The target is a bacterial lipoprotein SmpA/OmlA domain-containing protein.

Target sequence: MRRFAIAGALALLCACVTVGNKFDPAKADQLTPGTSTIADATRLLGPISAETNMPDGTKLLQWQYSRGTAVGTGSGAHMAILFDTQGRMVRIAHRSTTKVH

Starting nanobody, numbered sequentially along the chain: EVQLVESGGGTVQPGGSLRLSCEVSGTTSDILSMGWDRQAPGKQRELVATISNDGSIKYADSVKGRFAISRDKDKNTVYLEMNNLKPEDTAVYYCDVKTYDRRFGITTRSWGQGTQVTVSS

Here is the predicted structure of the unmutated complex.
Amino acid sequence: MRRFAIAGALALLCACVTVGNKFDPAKADQLTPGTSTIADATRLLGPISAETNMPDGTKLLQWQYSRGTAVGTGSGAHMAILFDTQGRMVRIAHRSTTKVH
Amino acid sequence: EVQLVESGGGTVQPGGSLRLSCEVSGTTSDILSMGWDRQAPGKQRELVATISNDGSIKYADSVKGRFAISRDKDKNTVYLEMNNLKPEDTAVYYCDVKTYDRRFGITTRSWGQGTQVTVSS
Repeated sequence: MRRFAIAGALALLCACVTVGNKFDPAKADQLTPGTSTIADATRLLGPISAETNMPDGTKLLQWQYSRGTAVGTGSGAHMAILFDTQGRMVRIAHRSTTKVH
Repeated sequence: EVQLVESGGGTVQPGGSLRLSCEVSGTTSDILSMGWDRQAPGKQRELVATISNDGSIKYADSVKGRFAISRDKDKNTVYLEMNNLKPEDTAVYYCDVKTYDRRFGITTRSWGQGTQVTVSS
């Protein structure tokens, strides 16, 4: 969906599309293994993209978004955090940031 | 991994209608249910409608009689027909799929990236 055009040739480079719920992956650094809860993670990272329930009762929660431009540049982030049966953070299981120049 | 592609959102006047669709791909797991959640600004994501693999349907009370969910099993696509839309229906609508991998006993609930529905006078 198009937004307001910015004047000049640079407006073409600023035509960005974001898919998913954008979040700041650096905010995961505020979470503490053993202490932080699912609610803390959701407050910092926003709504989850997936929830996987393991047979042992642990949960893997994932956040994901991507952003691209009409000229093929883009970025995105993926965060996966494991929580124990009481909803306390165990560890960050996966963390990636992608940039296409 | 599961991929969910939503479409059909937009802006409409009160009393209007929209049809959302979501195509599900990228999974070999059993699909247990497909459905729609929504999230208004400042609120938690809430269930709107779900259709289970056996055809059972559930709606949130606030949308009963106005919304209709359906599924095309051949295309792994779920639809939400939204009629008589009201300002309080304004939200981001997320496709919601629950899958089960019987080899590992793993249940996963996945949400799409969302499509904006705006009902304004």

All structures and binding outcomes here come from computation, not experiment.

Q: How does mutating the nanobody's CDR3 phenylalanine 104 to tryptophan, isoleucine 106 to proline, threonine 107 to serine and arginine 109 to phenylalanine compare with the baseline, the best design so far?

A: It is predicted to fare far worse. Originally Ile106 rests against target Met54, while residues 107 and 109 make backbone hydrogen bonds with target Asn53 and Glu51. The mutant finds no reliable binding position, and no single mutation can be blamed.

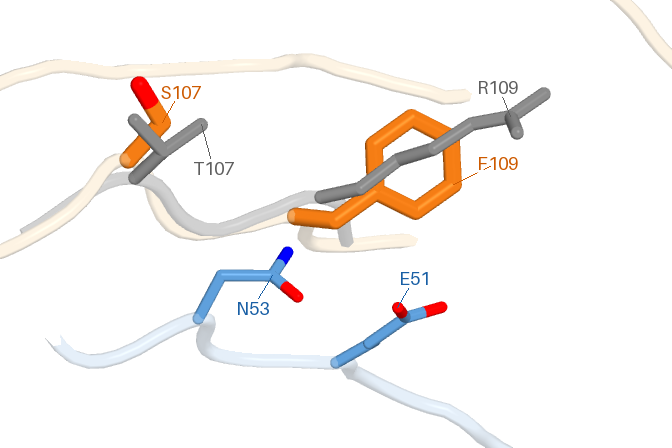
Arginine 109 to phenylalanine and threonine 107 to serine, overlaid on the baseline pose near target Glu51 and Asn53, with old side chains gray, new ones orange and target residues blue. In every panel, a dashed line is a polar contact in that particular model; the discussion ignores those that don't recur across predictions.

Q: Verdict on isoleucine 106 to phenylalanine?

A: Beneficial, by prediction. Isoleucine packs only against target Met54, whereas the ring also reaches Thr52 and Pro55, and this broader coverage may help. This becomes the baseline.

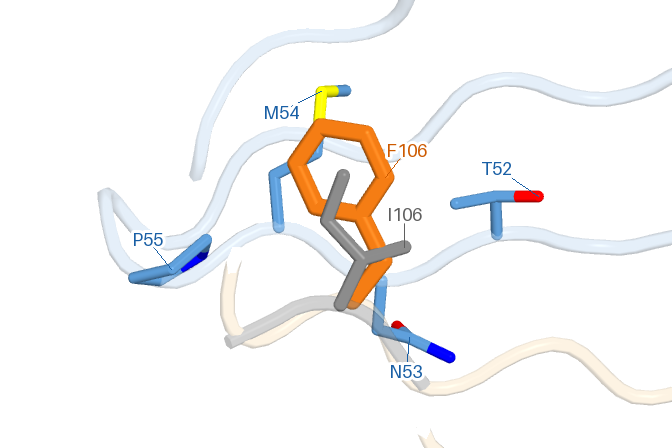
Isoleucine 106 to phenylalanine, with target Thr52 to Pro55.

Q: Would arginine 109 to lysine be a gain or a loss?

A: Neither is predicted. Both residues are positively charged and make the same backbone hydrogen bond with target Glu51. Arg109 stays.

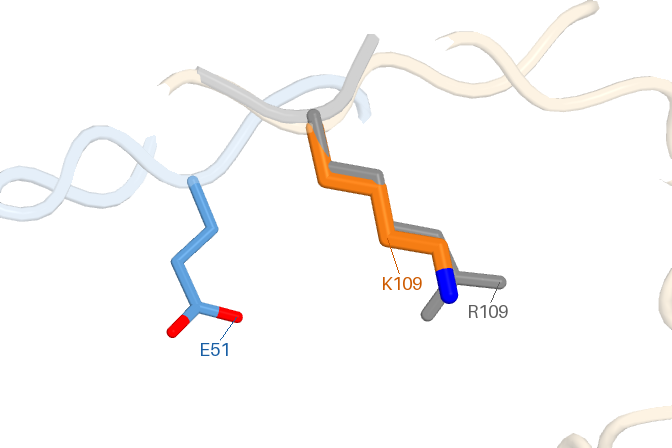
Arginine 109 to lysine, with target Glu51.

Q: What happens to binding with serine 110 to methionine?

A: Predicted binding increases. The nanobody shifts on the target, but both side chains only graze target Ser49 and Ala50, so the contacts leave the gain unexplained. Met110 joins the baseline.

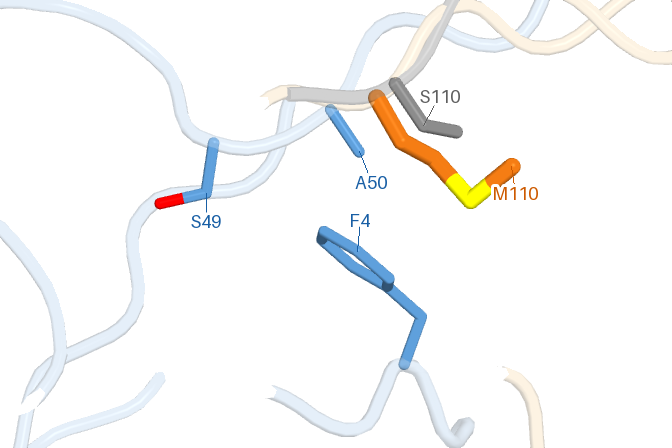
Serine 110 to methionine, with target Phe4, Ser49 and Ala50.

Q: Do threonine 107 to histidine, threonine 108 to leucine, arginine 109 to tyrosine and methionine 110 to phenylalanine together reduce binding?

A: Yes, predicted binding falls sharply. Residues 107 to 109 normally hydrogen-bond along the target strand from Glu51 to Asn53. With this stretch rewritten, no dependable complex emerges, and the baseline stands.

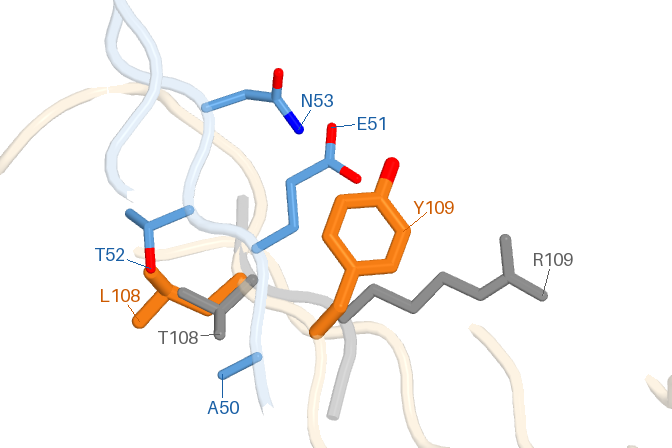
Arginine 109 to tyrosine and threonine 108 to leucine, overlaid on the baseline pose near target Ala50 to Asn53.

Q: How does phenylalanine 106 to serine fare?

A: About equally, in the prediction. Serine keeps target Met54 but gives up Thr52 and Pro55. The pose shifts: binder Thr108 gains packing against target Thr52, and framework Gln113 bonds to the backbone of target Thr18, while framework Arg45 loses its bond to target Ile48. These changes may offset one another. Phe106 stays.

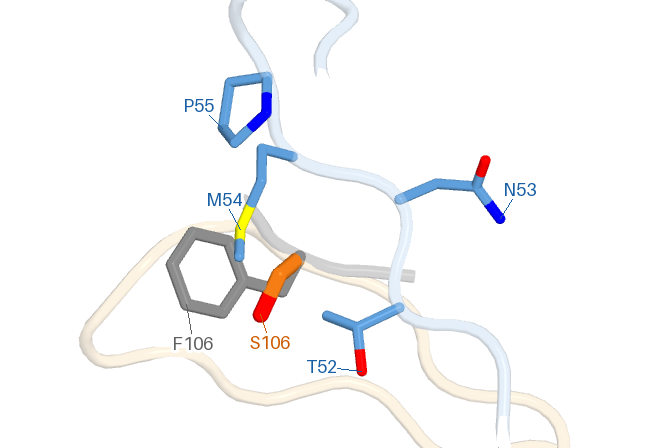
Phenylalanine 106 to serine, with target Thr52 to Pro55.

Q: Verdict on arginine 109 to leucine?

A: Strongly detrimental, as modelled. Leucine could in principle keep the backbone bond to target Glu51, yet no convincing pose remains. Since lysine is tolerated, positive charge near that glutamate may matter. The mutant is dropped.

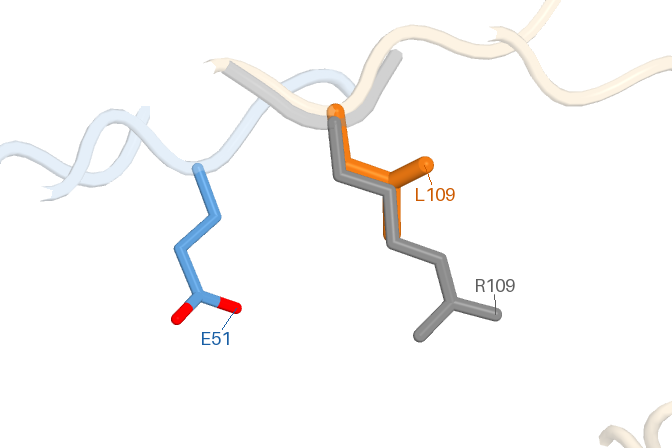
Arginine 109 to leucine, overlaid on the baseline pose near target Glu51.

Q: Would phenylalanine 104 to leucine, phenylalanine 106 to asparagine, arginine 109 to lysine and methionine 110 to valine together be a gain or a loss?

A: A predicted gain. The pose shifts, and Asn106 packs against target Thr52 and Met54 without the ring's Pro55 contact. Lys109 keeps the backbone bond to target Glu51, while residues 104 and 110 still only brush the target. Credit cannot be divided, and all four enter the baseline.

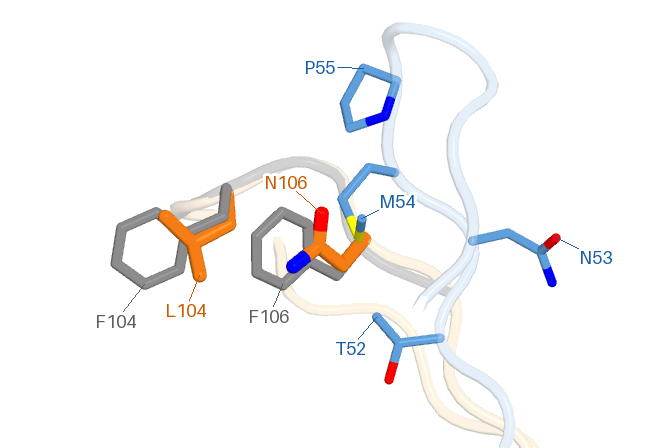
Phenylalanine 106 to asparagine and phenylalanine 104 to leucine, with target Thr52 to Pro55.

Q: What happens to binding with lysine 109 to histidine?

A: Predicted binding decreases. The backbone bond to target Glu51 survives, but binder Arg45 loses its bond to the backbone of target Ile48. Histidine is shorter and mostly uncharged, so it may suit the acidic neighbor less well. Lys109 stays.

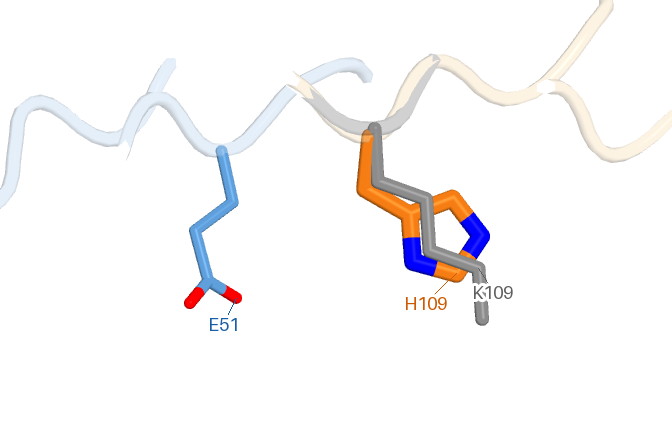
Lysine 109 to histidine, with target Glu51.

Q: Does asparagine 106 to isoleucine reduce binding?

A: Yes, it is predicted to. Both residues lie against target Thr52 and Met54, so the contacts offer no explanation. Asn106 stays.

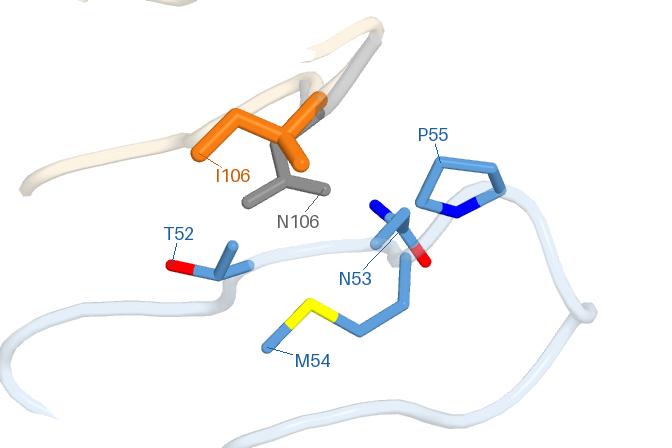
Asparagine 106 to isoleucine, with target Thr52 to Pro55.

Q: How does threonine 108 to isoleucine fare?

A: Far worse, by prediction. Threonine both hydrogen-bonds to and packs against target Thr52. Isoleucine keeps the branched shape but is larger and lacks the hydroxyl, which may be why no trustworthy pose is found. Thr108 stays.

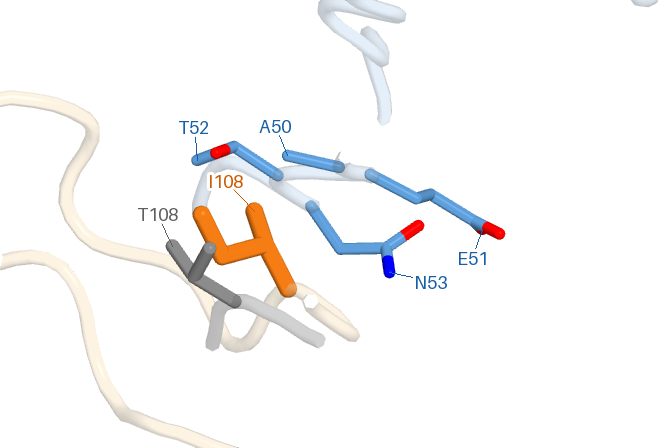
Threonine 108 to isoleucine, overlaid on the baseline pose near target Ala50 to Asn53.

Q: Verdict on threonine 108 to leucine?

A: Strongly detrimental in the model, and not kept. Leucine's side chain cannot hydrogen-bond to target Thr52 either, and again the nanobody has no settled position. Nonpolar bulk seems unsuitable here, however it is branched.

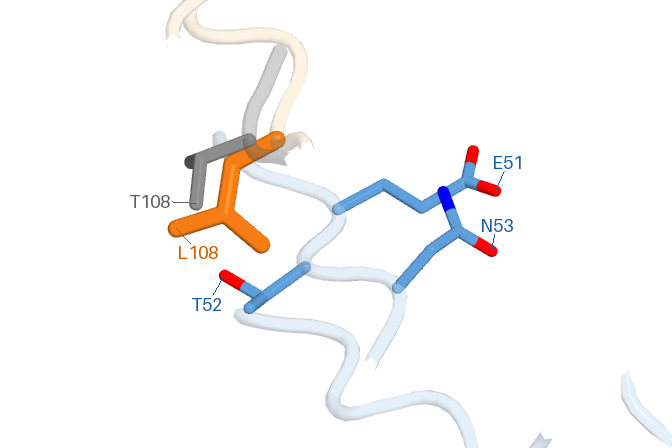
Threonine 108 to leucine, overlaid on the baseline pose near target Glu51 to Asn53.

Q: Would asparagine 106 to valine be a gain or a loss?

A: A predicted loss, so Asn106 stays. Valine keeps target Thr52 but trades Met54 for Pro55. Like isoleucine, it branches next to the backbone, which may suit this loop position less well than asparagine, phenylalanine or serine.

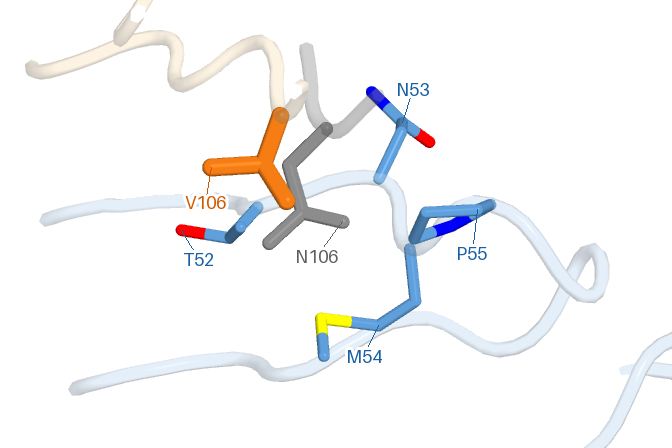
Asparagine 106 to valine, with target Thr52 to Pro55.

Q: What happens to binding with valine 110 to isoleucine?

A: Predicted binding stays put. Both residues just skim target Ser49 and Ala50, so the extra carbon apparently adds little. Val110 stays.

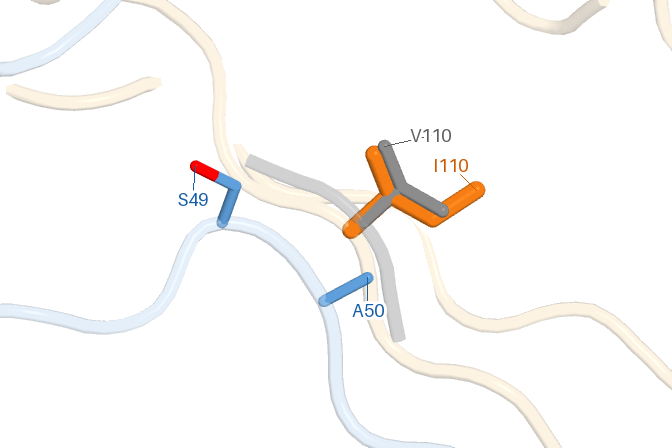
Valine 110 to isoleucine, with target Ser49 and Ala50.

Q: Do asparagine 106 to phenylalanine, threonine 108 to isoleucine, lysine 109 to arginine and valine 110 to serine together reduce binding?

A: Yes, predicted binding drops steeply, and no reliable pose remains. Phe106, Arg109 and Ser110 all appear in an earlier baseline, whereas Ile108 alone is enough to lose the pose. Removing the hydroxyl beside target Thr52 is therefore the likeliest cause. The baseline stands.

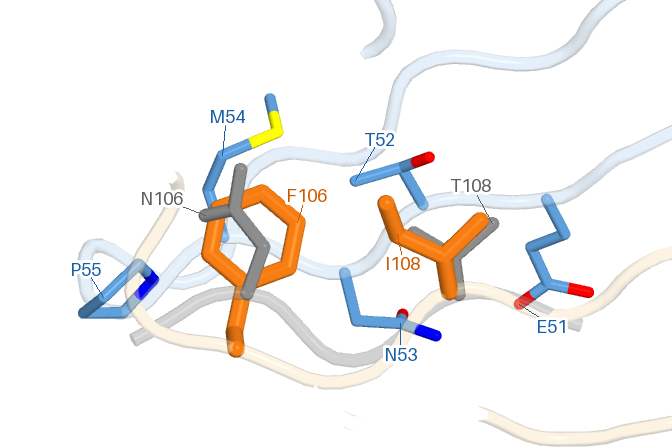
Asparagine 106 to phenylalanine and threonine 108 to isoleucine, overlaid on the baseline pose near target Glu51 to Pro55.

Q: How does lysine 109 to phenylalanine fare?

A: It is predicted to fare far worse. An uncharged ring replaces the flexible, positive side chain at the residue paired with target Glu51, and no credible complex forms. This echoes leucine and again suggests a preference for charge. Lys109 stays.

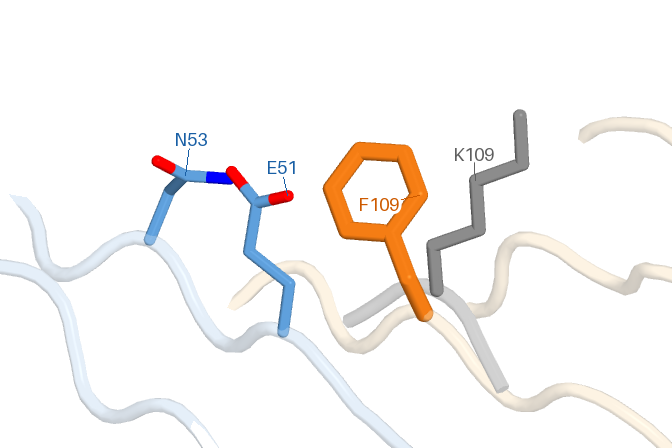
Lysine 109 to phenylalanine, overlaid on the baseline pose near target Glu51 and Asn53.

Q: Verdict on threonine 108 to glycine?

A: Detrimental, as computed. The hydrogen bond and packing with target Thr52 give way to faint contact, and framework Trp111 stops packing against target Glu51. A pose does survive, suggesting that an empty space is less disruptive than nonpolar bulk. Thr108 stays.

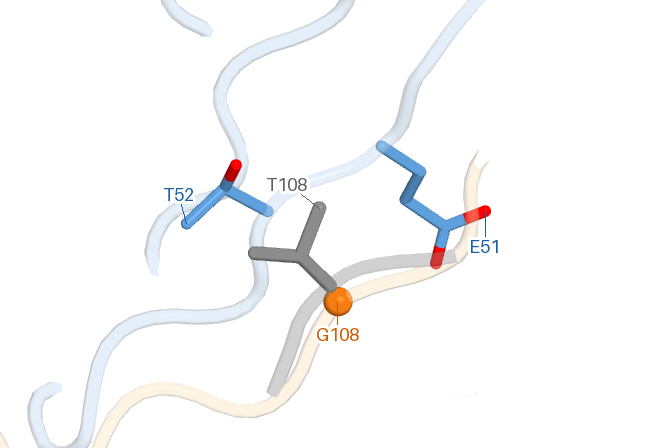
Threonine 108 to glycine, with target Glu51 and Thr52.

Q: Would glycine 105 to alanine, asparagine 106 to tyrosine, threonine 108 to glutamate and valine 110 to leucine together be a gain or a loss?

A: A large predicted loss, which the contacts do not explain. Ala105 remains peripheral, Tyr106 adds target Pro55, Glu108 keeps the bond and packing with target Thr52, and Leu110 now packs against target Ala50. Negative charge near target Glu51 or the loss of glycine's flexibility could contribute, but neither is tested alone. The baseline stands.

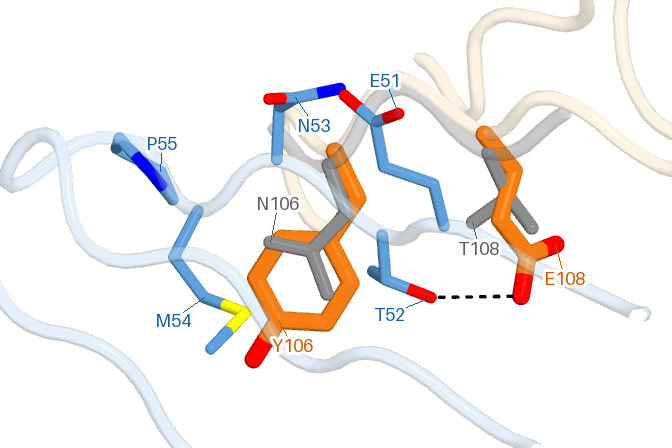
Asparagine 106 to tyrosine and threonine 108 to glutamate, with target Glu51 to Pro55.

Q: What happens to binding with leucine 104 to arginine, asparagine 106 to serine, threonine 108 to asparagine and valine 110 to proline together?

A: Predicted binding decreases greatly, leaving no dependable pose. Asn108 may not reproduce threonine's fit against target Thr52, and proline may distort the backbone between Lys109 and Trp111, which both pair with the target strand. The causes cannot be separated, and the baseline stands.

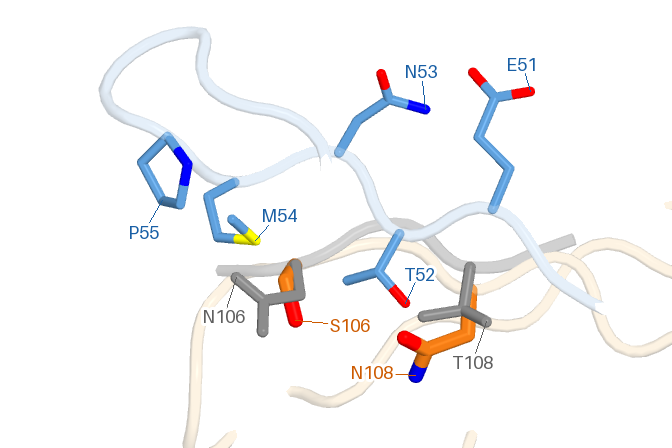
Asparagine 106 to serine and threonine 108 to asparagine, overlaid on the baseline pose near target Glu51 to Pro55.

The best design carries Leu104, Asn106, Lys109 and Val110. It is predicted to bind far better than the starting nanobody, with moderate confidence in its modelled interface.

Final sequence: EVQLVESGGGTVQPGGSLRLSCEVSGTTSDILSMGWDRQAPGKQRELVATISNDGSIKYADSVKGRFAISRDKDKNTVYLEMNNLKPEDTAVYYCDVKTYDRRLGNTTKVWGQGTQVTVSS

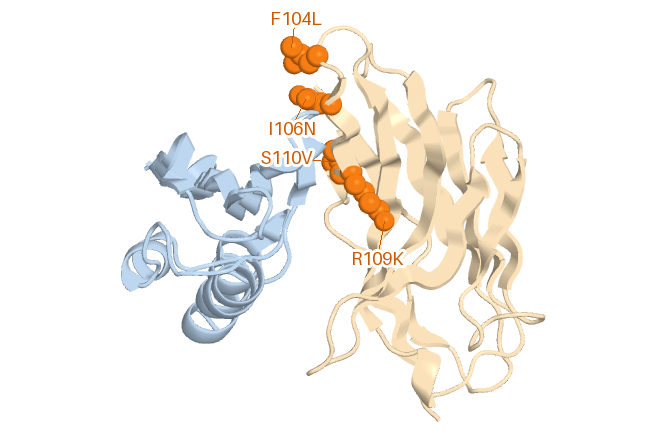
The final complex, with the target pale blue, the binder pale orange and side chains that differ from the start as orange spheres.

The predictions favor a binder that runs along the target's strand, with Thr107, Lys109 and Trp111 making backbone hydrogen bonds to target Asn53, Glu51 and Ser49. Trp111 also covers target Ile48 to Glu51. In the framework, Arg45 bonds to the backbone of target Ile48, Tyr94 bonds to target Asn21, and Gln113 packs against target Val19.

The clearest predicted preferences are for small, polar threonine at binder position 108, against target Thr52, and positive lysine or arginine at 109, beside target Glu51. Position 106, over target Thr52 and Met54, accepts asparagine, phenylalanine or serine, depending on its neighbors. Position 110 makes little contact but does well with methionine, valine or isoleucine. The predictions argue against isoleucine, leucine or glycine at 108, leucine, phenylalanine or histidine at 109, and isoleucine or valine at 106.